Student: The target is a bacterial bacilliredoxin of the BrxA/BrxB family: MYPEEMTKPMRLELVESGVTELVTAADVARELDNAKGTAVVLINSVCGCAAGAARPGYLMAKEALEAQPDRWLTAFAGVHKEAVDAVRARVPAPPSSPCIVLFKDGKPVTMMHRSDIEVRNAQGVAGVLEAMFREFCRVEAKS

The starting binder is this nanobody, numbered sequentially along its chain: EVQLVESGGGLVQAGGSLRLSCVASGITIRHHEMAWYRQPPGNERDWVATIDPSGTLYADSVKGRFTVSRDNAKNTLYLQMNSLEPEDTATYYCWDFDLEIWGQGTLVTVSS

Tutor: Every structure and outcome here comes from computer prediction, with nothing measured in a lab.

Student: The first mutant swaps H to L at position 32, in the binder's CDR1, where histidine only grazes target R114. How does binding shift, if at all?

Tutor: It is predicted to shift upward, so this becomes the working design. L32 also just grazes R114. Elsewhere, binder D98 gains backbone-mediated hydrogen bonds with target R88 and S97 and rests against S96, while binder E33 and S54 lose a bond to target S45 and packing against G48, respectively. The benefit may be indirect, through how the loops settle.

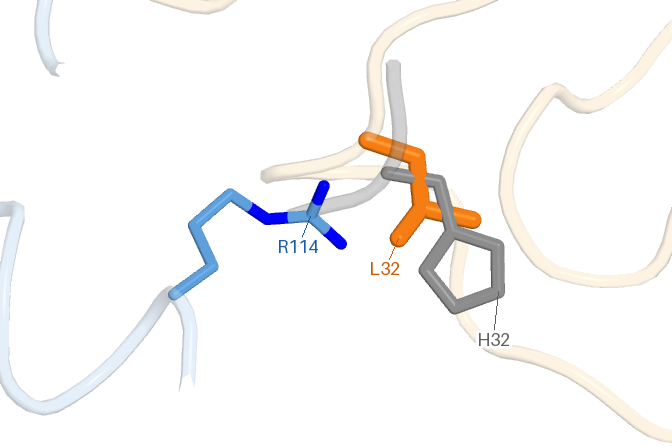
H to L at position 32 beside target R114, with the old side chain gray, the new one orange and target residues blue. These views use one predicted model apiece and draw its polar contacts as dashes; the discussion ignores those that don't recur across predictions.

Student: Binder E33 hydrogen-bonds to target Y2. Is E to M at position 33 worth it?

Tutor: Probably not; binding is predicted to fall sharply. The mutant has no reliable placement on the target. Methionine lacks the carboxylate that accepts the tyrosine's hydrogen bond, which likely explains the loss.

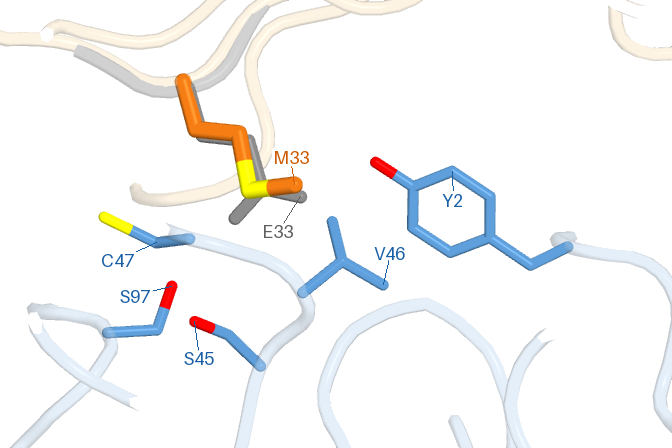
E to M at position 33, overlaid on the earlier pose, with target Y2, S45, V46, C47 and S97.

Student: In CDR2, D52 lies against target C47. Does the mutant with D to N at position 52 retain less affinity than the working design?

Tutor: Yes, it is predicted to retain less, and its docking becomes uncertain. Asparagine is about the same size but neutral, suggesting that the negative charge matters here.

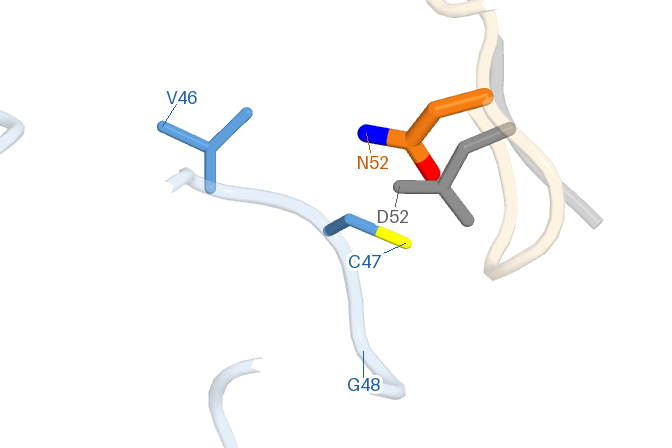
D to N at position 52, with target V46, C47 and G48.

Student: Binder S54 hydrogen-bonds to the backbone of target G48. Does S to Y at position 54 improve affinity?

Tutor: Yes, predicted affinity improves, and Y54 joins the working design. It trades that bond for packing against target C47, G48 and C49. A broad ring probably covers this run of small residues better than serine can.

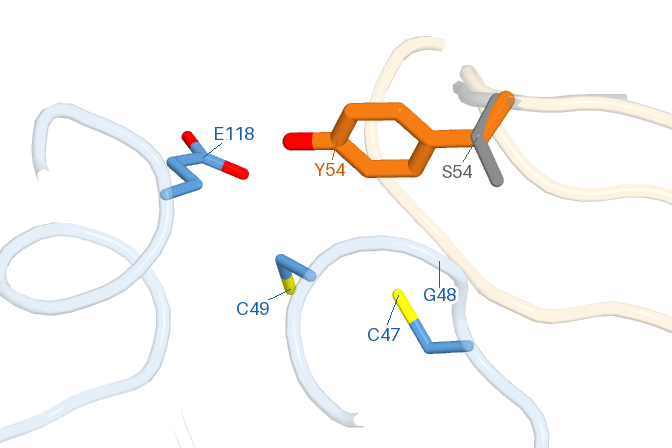
S to Y at position 54, with target C47, G48, C49 and E118.

Student: Binder D52 now touches target C47 and hydrogen-bonds to the G48 backbone. Which way, if any, does binding move with D to L at position 52?

Tutor: Far downward in the prediction, with no dependable bound arrangement. Leucine's side chain offers neither charge nor a hydrogen-bond acceptor, and hydrophobic contact alone seems a poor substitute.

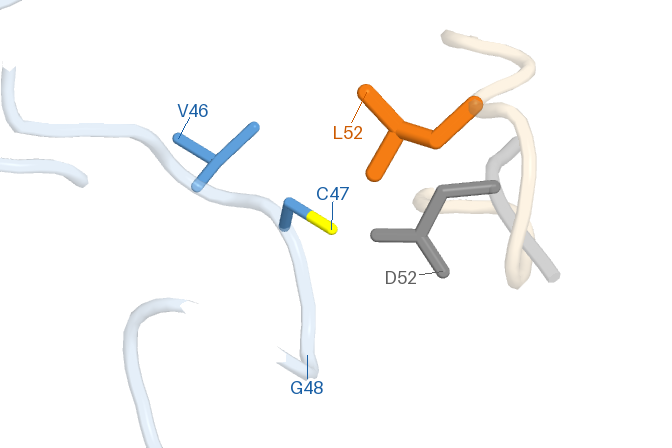
D to L at position 52, with target V46, C47 and G48.

Student: In CDR3, D98 forms a salt bridge with target R114, packs against P95 and S96, and hydrogen-bonds to S97 and, through backbone, R88. Is D to N at position 98 worthwhile?

Tutor: Probably not; a large loss of binding is expected, and no convincing complex emerges. Asparagine can still hydrogen-bond but cannot form the salt bridge, so the charge likely anchors this whole network.

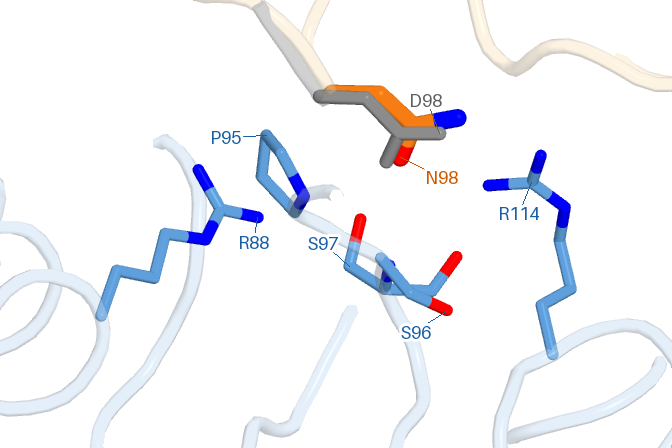
D to N at position 98, overlaid on the earlier pose, with target R88, P95, S96, S97 and R114.

Student: Binder E100 forms salt bridges with target K81 and R88, but sits near the similarly charged D85. Does E to T at position 100 leave less affinity?

Tutor: Yes, far less is predicted, and the binder's position becomes unclear. Short, neutral threonine gives up both bridges, which apparently outweighs any relief from repulsion.

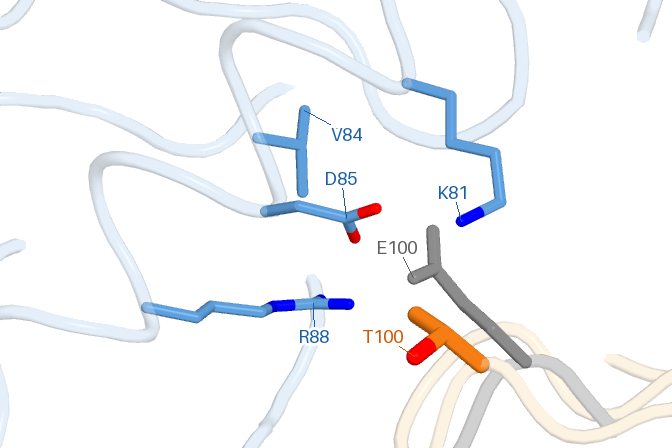
E to T at position 100, with target K81, V84, D85 and R88.

Student: Back to binder D52, against target C47 and bonded to the G48 backbone. Can you tell me whether D to E at position 52 improves affinity?

Tutor: Yes, modelled affinity improves, and the working design takes on E52. Both contacts persist, and binder L57 gains packing against target V46. The longer side chain may preserve the carboxylate's bond while letting CDR2 sit more comfortably.

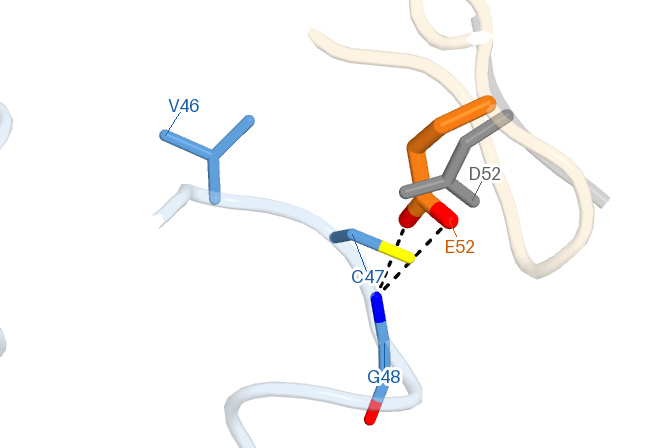
D to E at position 52, with target V46, C47 and G48.

Student: Binder Y54 covers target C47, G48 and C49. Does binding shift with Y to Q at position 54?

Tutor: It shifts downward in the prediction, so tyrosine stays. Q54 touches only G48, suggesting that a flexible polar chain cannot replace the ring's broad surface.

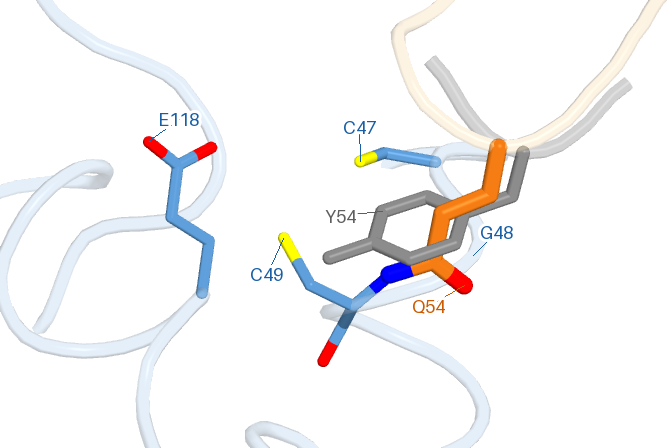
Y to Q at position 54, with target C47, G48, C49 and E118.

Student: Binder L32 hardly reaches target R114. Is L to N at position 32 worth making?

Tutor: Not for binding; essentially no change is expected, and leucine stays. N32 adds a hydrogen bond to R114, but that may merely replace bonds both groups would make with water.

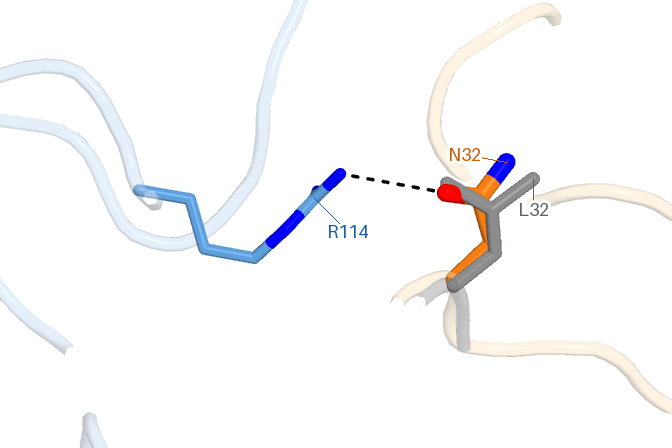
L to N at position 32, with target R114.

Student: Binder E33 bonds to target Y2 and now also rests against V46. Does the mutant with E to W at position 33 hold less affinity?

Tutor: Yes, much less, according to the prediction, and it cannot be docked with confidence. Tryptophan may crowd the site, but since the slimmer methionine also fares badly, losing the carboxylate is the likely common cause.

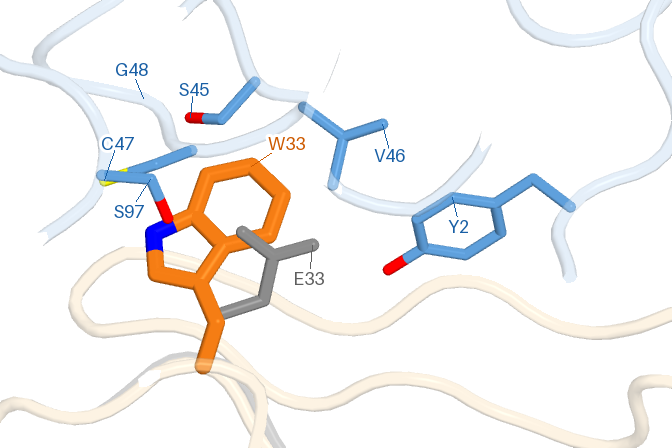
E to W at position 33, overlaid on the earlier pose, with target Y2, S45, V46, C47, G48 and S97.

Student: With binder L32 still just brushing target R114, does L to Q at position 32 raise affinity?

Tutor: No, computed affinity is about steady, so the working design is unchanged. Like asparagine, glutamine hydrogen-bonds to R114, and again that extra bond seems to bring no net benefit.

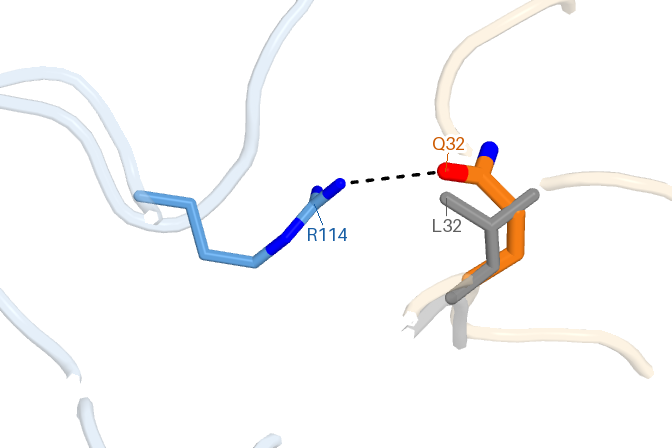
L to Q at position 32, with target R114.

Student: In CDR3, F97 packs against target Y2 and G78 and has a backbone hydrogen bond with R88. How does binding respond to F to W at position 97?

Tutor: Predicted binding drops steeply. W97 touches target M1, Y2 and G78 and hydrogen-bonds to Y2, but the R88 bond disappears. Binder Y37 also loses target M1, and binder D98 loses its backbone bond with R88 and its packing against P95. The larger ring probably makes its contacts by displacing its neighbours.

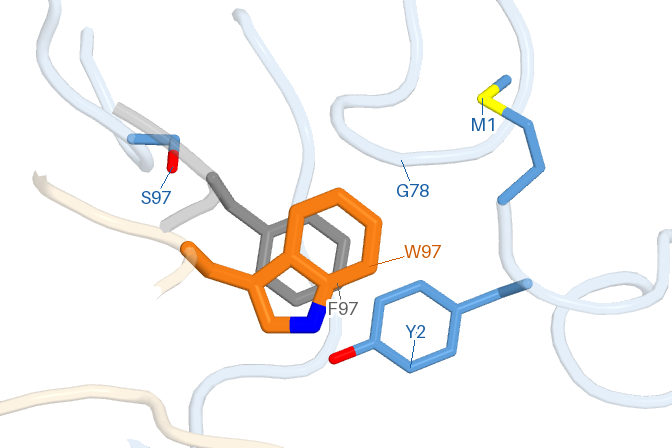
F to W at position 97, with target M1, Y2, G78 and S97.

Student: Consider Y to F at position 54, where the binder's tyrosine lies across target C47, G48 and C49. Worth it?

Tutor: Probably not; binding is predicted to fall. F54 keeps those contacts and also touches target E118, so the contacts don't readily explain the drop. Perhaps tyrosine's hydroxyl suits the neighbourhood of that acid better than a bare ring does.

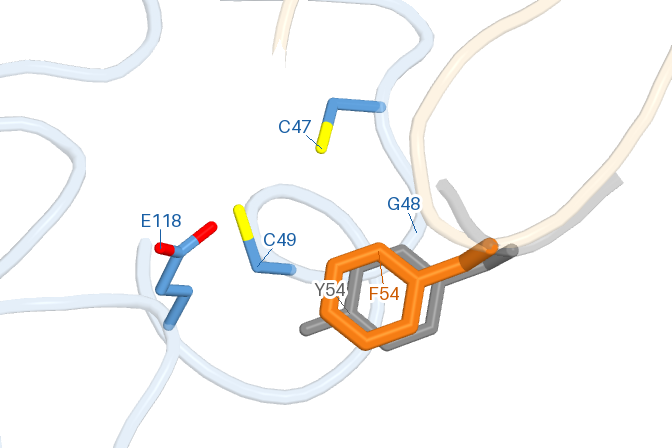
Y to F at position 54, with target C47, G48, C49 and E118.

Student: Binder E100, still near target D85, leans on K81 and pairs with both K81 and R88. Is less affinity retained with E to D at position 100?

Tutor: Yes, far less is expected. D100 makes no stable contact with the target. Binder F97 picks up target A77, but F97 and D98 lose their backbone bonds with target R88, and binder Y37 loses target M1. The charge is unchanged, so reach appears essential too.

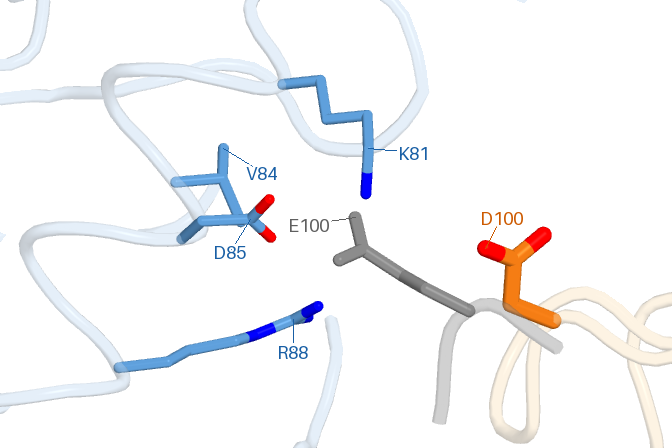
E to D at position 100, with target K81, V84, D85 and R88.

Student: In CDR2, L57 sits against target V46. Does L to F at position 57 improve affinity?

Tutor: Yes, predicted affinity rises, and F57 enters the working design. It keeps V46 and also reaches target M6. The larger ring plausibly fills out the space between these two hydrophobic side chains.

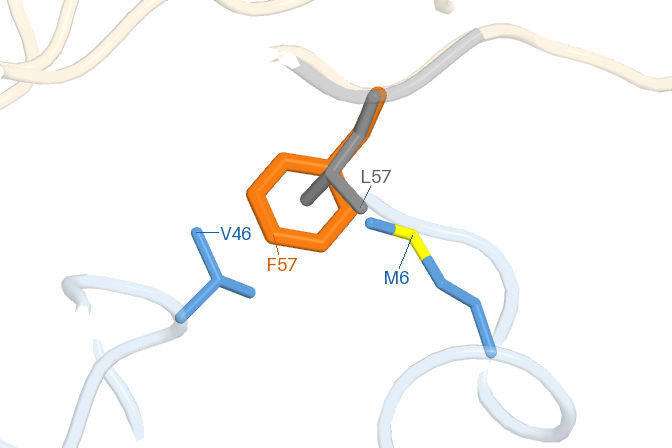
L to F at position 57, with target M6 and V46.

Student: Binder L32 still makes only glancing contact with target R114. How does binding shift, if at all, with L to H at position 32, restoring the starting residue?

Tutor: Downward, in the prediction, so leucine stays. H32 has no lasting target contact. Binder Y37 and Y54 gain hydrogen bonds to the target's M1 backbone and E118, respectively, and binder F57 reaches target M10. However, binder F97 and D98 lose their backbone bonds with target R88, and D98 loses its salt bridge to it. As in the starting design, histidine may indirectly hinder CDR3 from settling against R88.

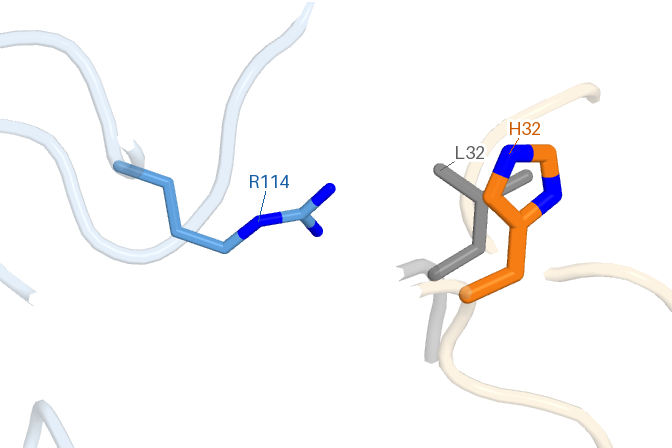
L to H at position 32, with target R114.

Student: Which design comes out best overall?

Tutor: The one combining H to L at position 32, D to E at position 52, S to Y at position 54 and L to F at position 57. Its predicted binding is far better than the starting design's, though the modelled interface is only moderately confident.

Its sequence is: EVQLVESGGGLVQAGGSLRLSCVASGITIRHLEMAWYRQPPGNERDWVATIEPYGTFYADSVKGRFTVSRDNAKNTLYLQMNSLEPEDTATYYCWDFDLEIWGQGTLVTVSS

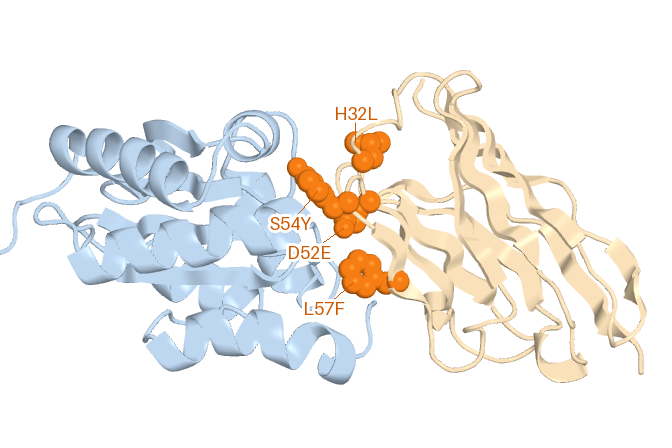
The whole final complex, with the target pale blue, the binder pale orange and side chains that differ from the start as orange spheres.

Student: So what does this target want from a binder?

Tutor: The predictions favor well-placed acids. In CDR3, D98 pairs with target R88 and R114 while lying against P95 and S96, and E100 needs its full length to reach target K81 and R88. Binder E33 bonds to target Y2, and binder position 52 prefers an acid, ideally glutamate, at the target's G48 backbone.

Around these, they favor fitted aromatic rings on the binder: Y54 over target C47 to C49, F57 against target M6 and V46, and F97 against target M1, Y2 and G78. Binder Y37, W47 and T50 also contact the target's N-terminal stretch, and binder L99 touches target P95, though no swap tests them. Binder position 32 accepts leucine, asparagine or glutamine about equally, while histidine does worse.

The predictions argue against neutralizing any of those four acids, shortening E100, enlarging F97 to tryptophan, or removing the ring or hydroxyl of Y54. They also disfavor extra contacts that come at the expense of CDR3's bonds with target R88.